# Designing a helical minibinder for RimM

Target, ribosome maturation factor RimM from Caldanaerobius: MLEYLIIGKIVKTHGIRGEVKVYPTTKDINRYDHLKWLYLEKTEQFTRYDVENVRYHKNMVILKLKGVDTREEAEKLVGGLLKVDRDHAIDLEEDEYFIGDIIDLEVYNVNGVCMGKVTDVISTGSNDVYVVNGPDGEVLIPAIKQYVKQIDIKKGMMVVEI

Starting binder, 92 residues: SNRETMRRLALLYRQLRRYSRDSQEAWEVLAAPIAKFKRGLRFDLDLAADDDSNYTPEEKVEERARLEGYLARADALERRVLAQIAEIRARQ

The two are predicted to dock like this:
Amino acid sequence: MLEYLIIGKIVKTHGIRGEVKVYPTTKDINRYDHLKWLYLEKTEQFTRYDVENVRYHKNMVILKLKGVDTREEAEKLVGGLLKVDRDHAIDLEEDEYFIGDIIDLEVYNVNGVCMGKVTDVISTGSNDVYVVNGPDGEVLIPAIKQYVKQIDIKKGMMVVEI
Amino acid sequence: SNRETMRRLALLYRQLRRYSRDSQEAWEVLAAPIAKFKRGLRFDLDLAADDDSNYTPEEKVEERARLEGYLARADALERRVLAQIAEIRARQ
Repeated sequence: MLEYLIIGKIVKTHGIRGEVKVYPTTKDINRYDHLKWLYLEKTEQFTRYDVENVRYHKNMVILKLKGVDTREEAEKLVGGLLKVDRDHAIDLEEDEYFIGDIIDLEVYNVNGVCMGKVTDVISTGSNDVYVVNGPDGEVLIPAIKQYVKQIDIKKGMMVVEI
Repeated sequence: SNRETMRRLALLYRQLRRYSRDSQEAWEVLAAPIAKFKRGLRFDLDLAADDDSNYTPEEKVEERARLEGYLARADALERRVLAQIAEIRARQ
């Protein structure tokens, strides 16, 4: 399960090409330097955007998001909260790639008994933990060789030994 | 959410106690997300205290209490995990 950090709020548009001015709410302003993607939360919508460019101006962040290319599009985002995964965005491309392959795999124990499906991945700076949702609730599987014996993406399955 | 994260960390702790008590590697896998969760809680405490946080005074008090509650629980769990790792190392 991922938790998100608020890193800023879009307070106005900048220019005519879809950039936005962001009031940063993180004490570590450098967090924006390495962002590749982020989430925008506005009016109960939670939308992922790729980050094209980040610039700094007078204690504000000037942000360009992929697909937001006009002032009119940018204006729709004003008031939105910017969020990122707490691990920083640098590693999220790799995690997103593997998470996409792992989610929905059917999980079996070494005796062939179905334990459920992978519904979430808890990402860390080291080994991940797979969240398997089965008939008796969630089972958490550290992604280490002691537990994970086989992953077969083509067959949509994972074999674990607890 | 913080509630869900705490629940999952406690669940993994109980699983390791039951099925992997002596696996140092498994306990270290649990220590990492606890440390990450604590860092995030401390960050959120700093953010909520900011004058520009968009909280009323009453909301600041409630948010701080909530976050400190989770931090205390995570810290207690972390201490148990580290103690288990130390016990395993002492037996080697």

The binder's helix 1 lies across target strands carrying Ile122, Val129, Val131, Leu140 and Pro142, with the acidic Asp120 and Glu138 beside them. Helix 2 meets target loops around Thr124, Asn127 and Ile144, and the turn between the helices reaches the target's Gln146 and Tyr147. The structures here are predictions, and every binding outcome is inferred from them, not measured.

Each candidate carries mutations in the binder and is compared with the parent sequence, meaning the best design up to that point.

## The middle of each helix

The first candidate is Q15V, and computed binding drops sharply. The binder's Gln15, on helix 1, rests against the target's Leu140 and hydrogen bonds to its backbone. Valine is shorter and has no polar group to make that bond, which probably explains the loss, although the variant yields no reliable complex to inspect. Gln15 stays.

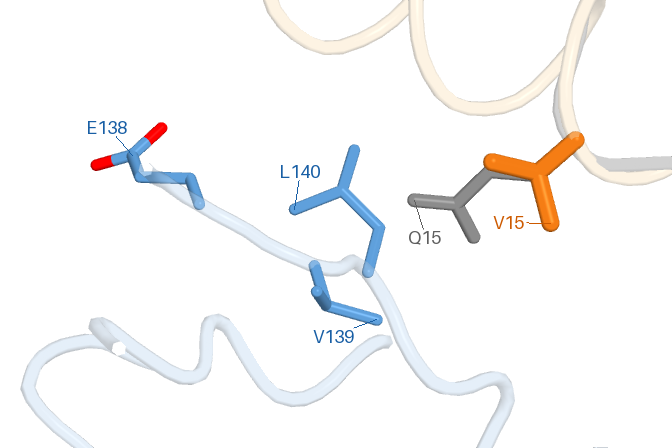
Q15V overlaid on the parent's pose near target Glu138, Val139 and Leu140, with the old side chain gray, the new one orange and target residues blue. Only one of the repeated predictions is pictured each time, with dashes for its possible hydrogen bonds; the description keeps to bonds found in a majority of the models.

With K36N+D52E, computed binding goes up. On helix 2, Lys36 forms a salt bridge with the target's Asp87 and a hydrogen bond to the backbone of Ser123. Asn36 keeps the backbone bond and trades Asp87 for packing and hydrogen bonding with the target's Tyr23. Loop position 52 has no consistent contact as either Asp or Glu.

The binder also shifts, bringing its Phe43 against the target's His57, Met60 and Ile62. That extra burial may help, but this candidate cannot separate the two mutations. Both enter the parent sequence.

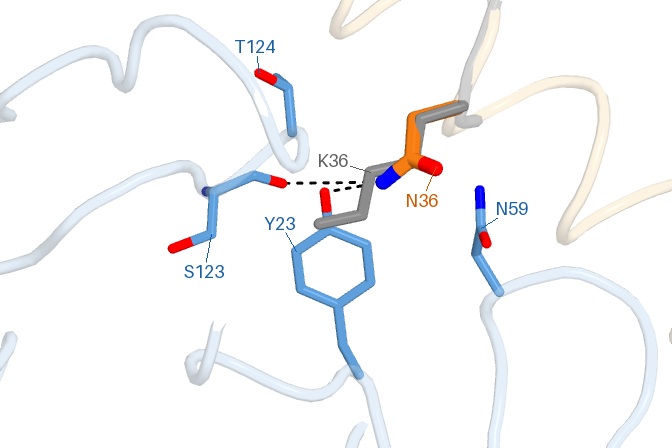
K36N near target Tyr23, Asn59, Ser123 and Thr124, with the old binder overlaid on the new pose.

L16Q lowers computed binding. Leu16 on helix 1 only grazes the target's Tyr147, whereas Gln16 hydrogen bonds to it. Meanwhile, the binder's Ala32 loses contact with target Thr124. The new bond may not repay the cost of putting a polar amide where a nonpolar side chain fits, and the leucine is kept.

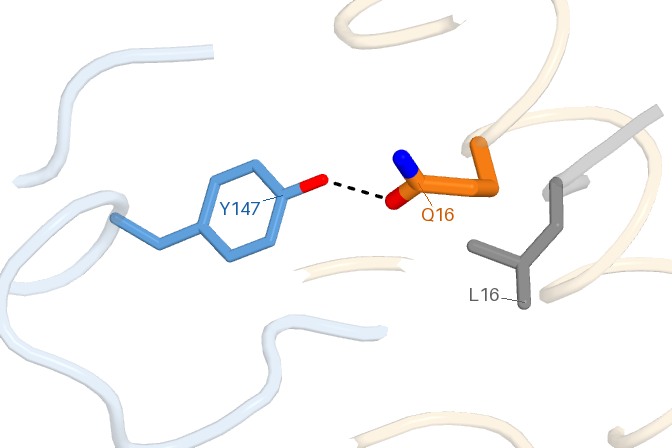
L16Q beside the target's Tyr147.

## The helical arginines

For R7I+R8W, computed binding falls a long way. Both helix 1 arginines form salt bridges with the target's Glu138. Arg8 also pairs with Asp120 and lies against Ile122 and Val131, so it suits a spot that is partly acidic and partly nonpolar. The replacements remove both charges and add a bulky ring, and no dependable pose emerges. Either mutation could be responsible, and neither is carried forward.

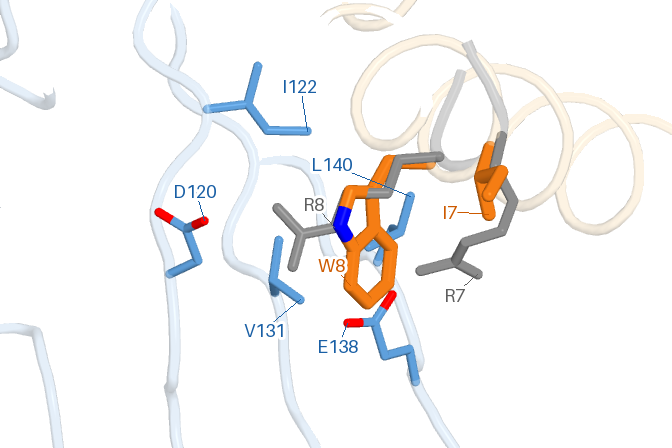
R7I+R8W placed on the parent's pose, with target Asp120, Ile122, Val131, Glu138 and Leu140.

R39K leaves computed binding about level. Arg39 on helix 2 leans on the target's Lys58, while Lys39 finds no regular partner, and the binder's Phe43 loses contact with target Met60. These contacts appear to matter little here. The parent sequence keeps Arg39.

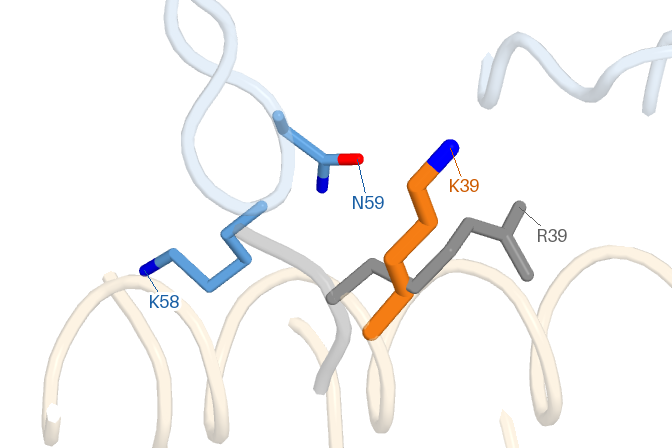
R39K near the target's Lys58 and Asn59.

R8D+R39P sends computed binding far down. Asp8 would put a negative charge beside the target's Asp120 and Glu138, where Arg8 makes its salt bridges. Pro39 replaces the arginine touching target Lys58 and, lacking a backbone NH, may distort helix 2. With no trustworthy pose and two plausible causes, the loss cannot be assigned to one mutation. Both are dropped.

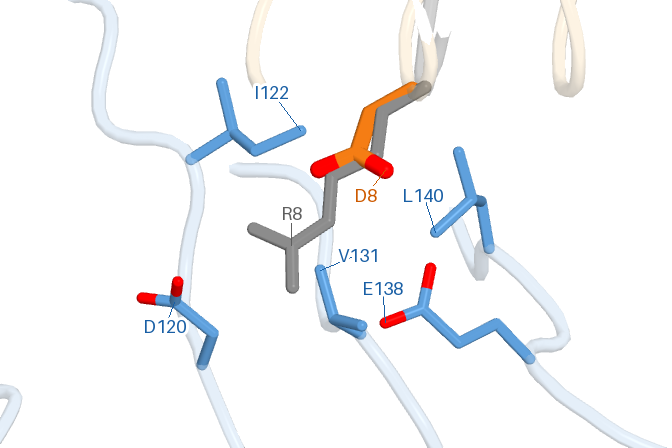
R8D on the parent's pose, shown with target Asp120, Ile122, Val131, Glu138 and Leu140.

## The leucines facing the target's strands

Computed binding goes down steeply with L12Y. The binder's Leu12 nestles against the target's Val129, Leu140 and Pro142, an entirely nonpolar patch. The tyrosine variant has no convincing docked structure, perhaps because its longer ring and hydroxyl cannot fit there. Leu12 remains.

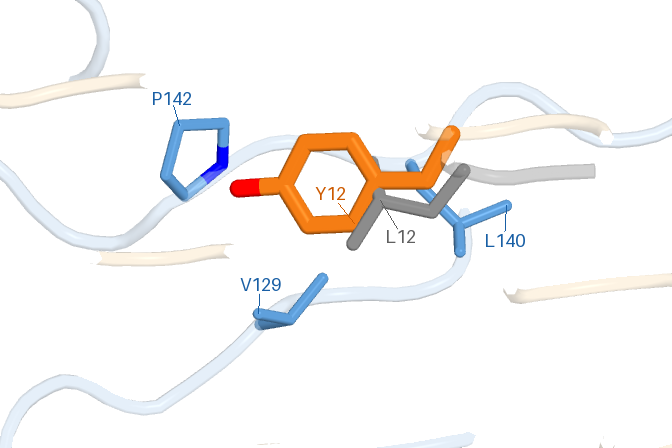
L12Y with the target's Val129, Leu140 and Pro142.

L12R+R42W also brings a large fall in computed binding. Arg12 would bury a charge in that same patch, while Trp42 replaces a helix 2 arginine that only brushes the target's Lys58. The complex cannot be modelled with confidence. Given the tyrosine result, position 12 is the likelier cause, though Trp42 is not tested alone. The parent sequence is unchanged.

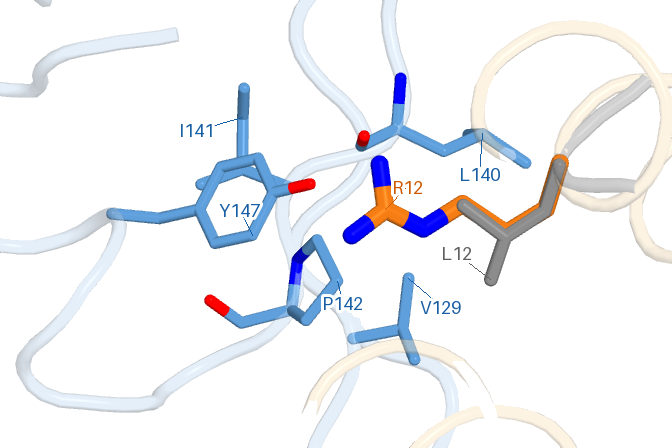
L12R superimposed on the parent's pose, among target Val129, Leu140, Ile141, Pro142 and Tyr147.

Under L11A, computed binding declines. The binder's Leu11 covers the target's Glu138 and Leu140, but alanine hardly reaches Leu140. Helix 2 loses contacts too: Phe43 with target Ile62, Asp44 with target Lys21, and Leu47 with target His14. The larger side chain seems to help seat the whole binder, and it is retained.

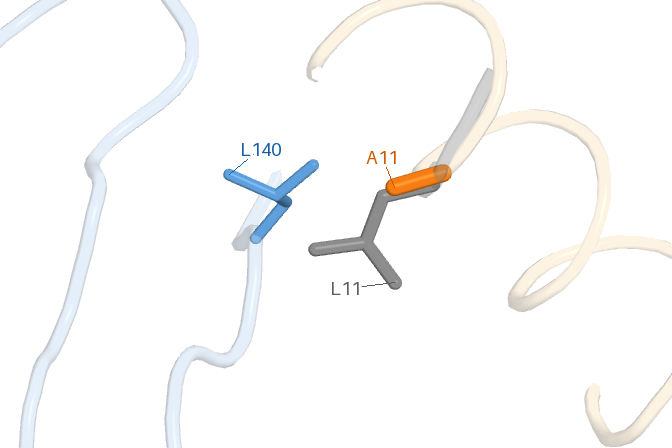
L11A beside target Leu140, with the old binder overlaid on the new pose.

## Helix 2 and the turn before it

D44T raises computed binding. Asp44 on helix 2 lies against the target's Lys21 and forms a salt bridge with it, whereas Thr44 has no lasting target contact. The pose shifts, and the binder's Phe43, Leu47 and Glu63 lose their respective contacts with target Ile62, His14 and Lys12. These losses do not explain the gain. Thr44 joins the parent sequence.

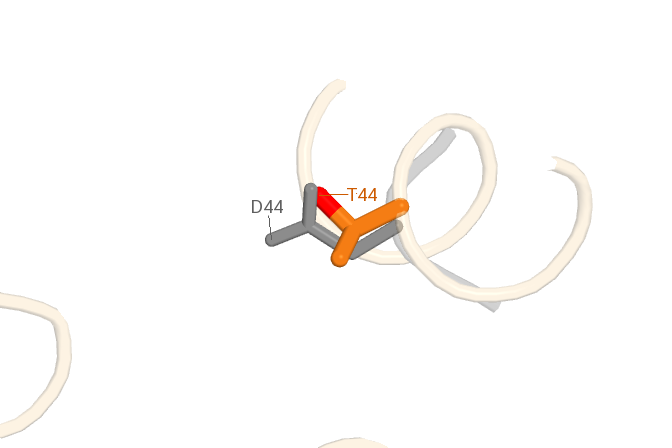
D44T with the old binder overlaid on the new pose, and no target residue near enough to draw.

Next comes P33A, and computed binding rises. Proline and alanine both sit against the target's Thr124. With Ala33, the binder's Asn36 regains its hydrogen bond to the backbone of target Ser123 and touches Thr124, while Arg39 meets target Asn59. Alanine favors helix formation, so a more regular helix 2 may position these side chains better. The mutation is carried forward.

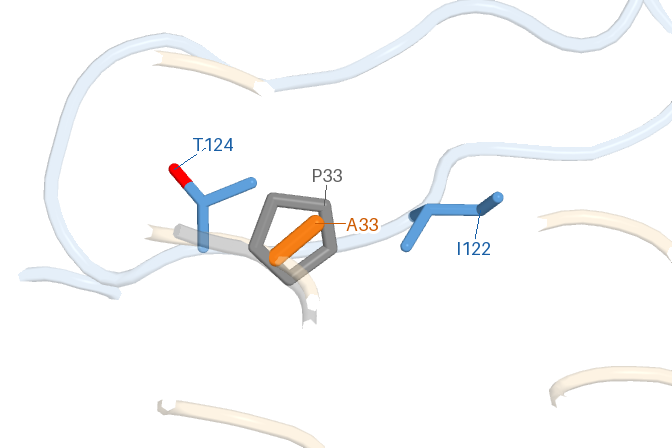
P33A next to the target's Ile122 and Thr124.

With S20N, computed binding goes up. Ser20, in the turn, by now only skims the target's Tyr147, and Asn20 has no stable contact of its own. Nearby, however, the binder's Tyr19 gains packing against Tyr147 and a hydrogen bond to the backbone of target Leu140. The binder's Gln15 gives up packing on Val139 and Leu140 and bonds to the backbone of Glu138, while its Leu47 leaves target Lys21.

The benefit is probably indirect, with the turn letting helix 1 engage the strand's backbone more fully. Asn20 is adopted.

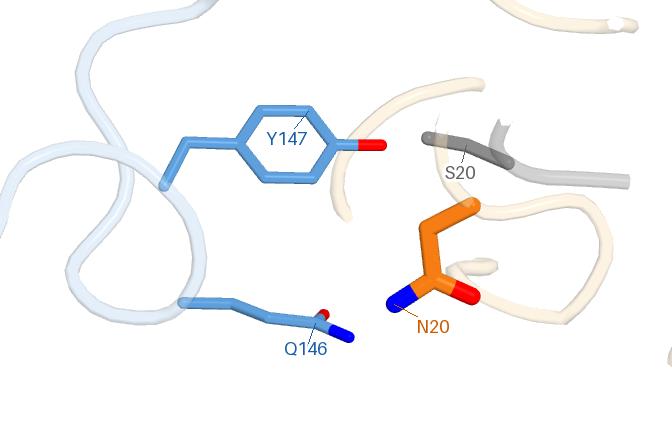
S20N near the target's Gln146 and Tyr147.

E25R cuts computed binding heavily. Both Glu25 and Arg25, early in helix 2, rest on the target's Ile144, and the arginine adds a hydrogen bond to Asn127. However, the binder's Gln15 and Tyr19 lose the interactions they have just gained. Gln15 returns to packing on target Val139 and Leu140, and Asn20 bonds to target Tyr147.

Reversing the charge may disturb the seating of helix 1, though the contacts only partly account for so large a drop. Glu25 stays.

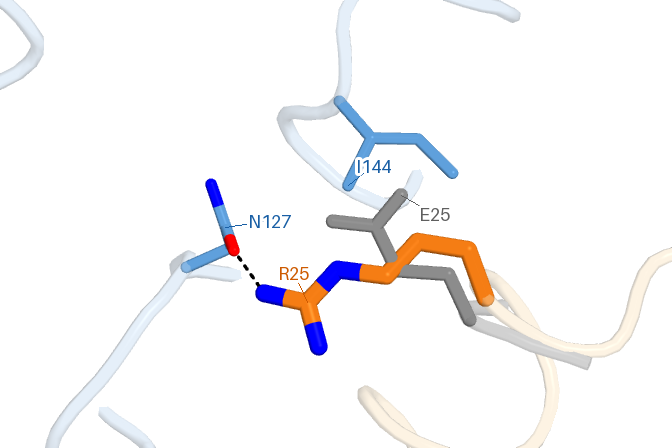
E25R with the target's Asn127 and Ile144.

## The edges of the interface

E52D makes no clear difference to computed binding. In the current parent sequence, the loop residue Glu52 forms a salt bridge with the target's Arg71. The shorter Asp52 makes only glancing contact with target Lys12 and Arg71, so that bridge seems dispensable. This hints that K36N drove the earlier paired gain, although the surrounding sequence has since changed. Glu52 is kept.

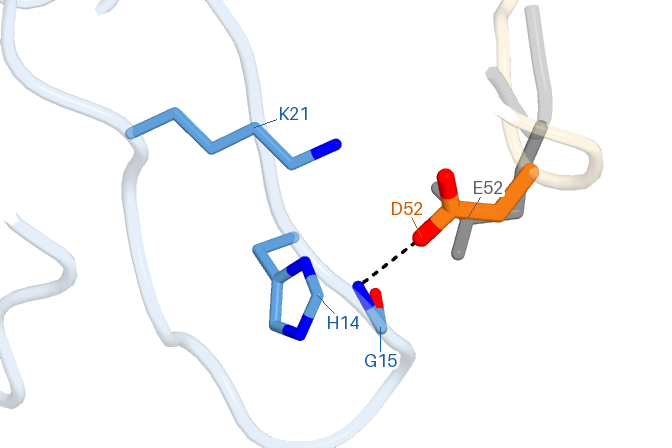
E52D near target His14, Gly15 and Lys21, with the old binder overlaid on the new pose.

Computed binding holds roughly steady with R7N. Asn7 loses the salt bridge that Arg7 makes with the target's Glu138 and picks up nothing in its place. The neighboring Arg8 may be enough to satisfy that acid. This makes position 8 the stronger suspect in R7I+R8W, without clearing Ile7. The parent sequence retains Arg7.

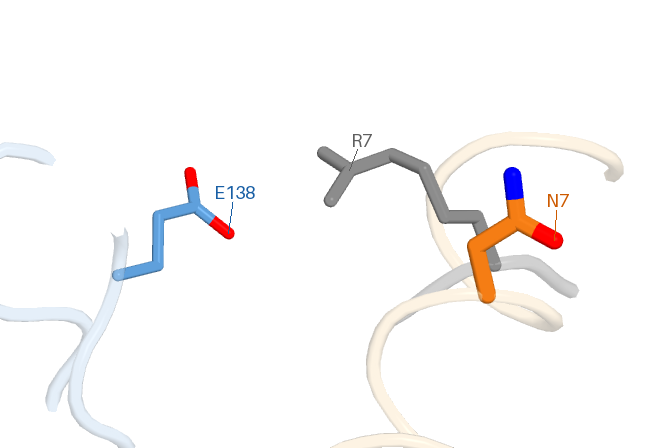
R7N beside the target's Glu138.

For E52I, computed binding goes down. Ile52 loses the salt bridge to target Arg71 and makes no regular contact. Helix 1 rearranges much as it does with E25R: Gln15 loses its bond to the target's Glu138 backbone, and Tyr19 loses its hold on Leu140 and Tyr147. Gln15 instead packs against Leu140, and Asn20 bonds to Tyr147.

Since aspartate is tolerated, the problem may be replacing an acid with a nonpolar side chain in a loop near basic target residues. The mutation is discarded.

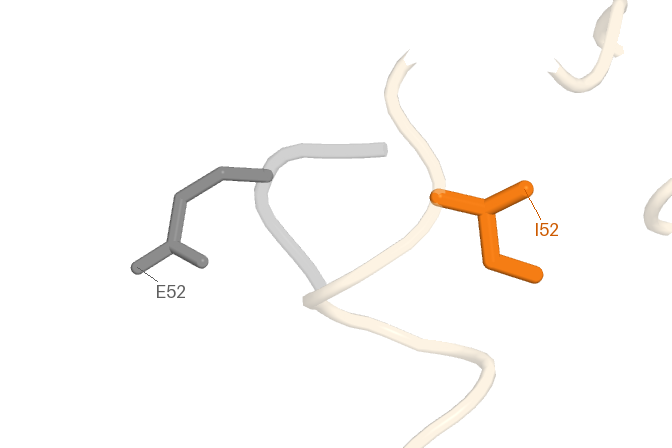
E52I with the old binder overlaid on the new pose, and no target residue within drawing distance.

## The complex as a whole

The best design combines S20N+P33A+K36N+D44T+D52E. Its computed binding is far above that of the starting binder, and its interface is predicted with confidence.

Final binder sequence: SNRETMRRLALLYRQLRRYNRDSQEAWEVLAAAIANFKRGLRFTLDLAADDESNYTPEEKVEERARLEGYLARADALERRVLAQIAEIRARQ

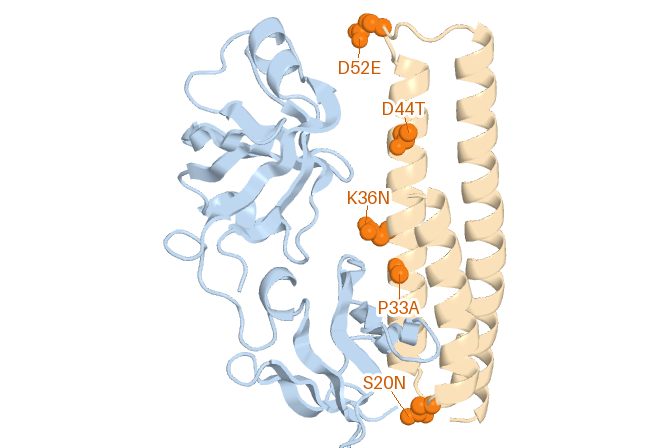
The final complex, with the target pale blue, the binder pale orange and side chains that differ from the start as orange spheres.

## What RimM wants from a binder

The predictions favor an interface anchored by helix 1. Binder position 12 wants a leucine-sized nonpolar side chain against target Val129, Leu140 and Pro142, supported by leucines at 11 and 16. Gln15 and Tyr19 supply hydrogen bonds to the target backbone at Glu138 and Leu140. Arg8 appears to suit the acidic Asp120 and Glu138, although it is only ever mutated alongside another residue.

Beyond helix 1, the models favor Asn20 in the turn, Glu25 by target Ile144, and Ala33 and Asn36 along the target's Ser123 and Thr124. They prefer threonine to aspartate at 44 and accept either acid at 52. Asparagine at 7 and lysine at 39 are tolerated.

The predictions argue against a bulky or charged residue at 12, shortening 11 or 15, glutamine at 16, arginine at 25, isoleucine at 52 and proline within helix 2. An added hydrogen bond or salt bridge is not enough to expect stronger binding, so check what each mutation does to the seating of both helices.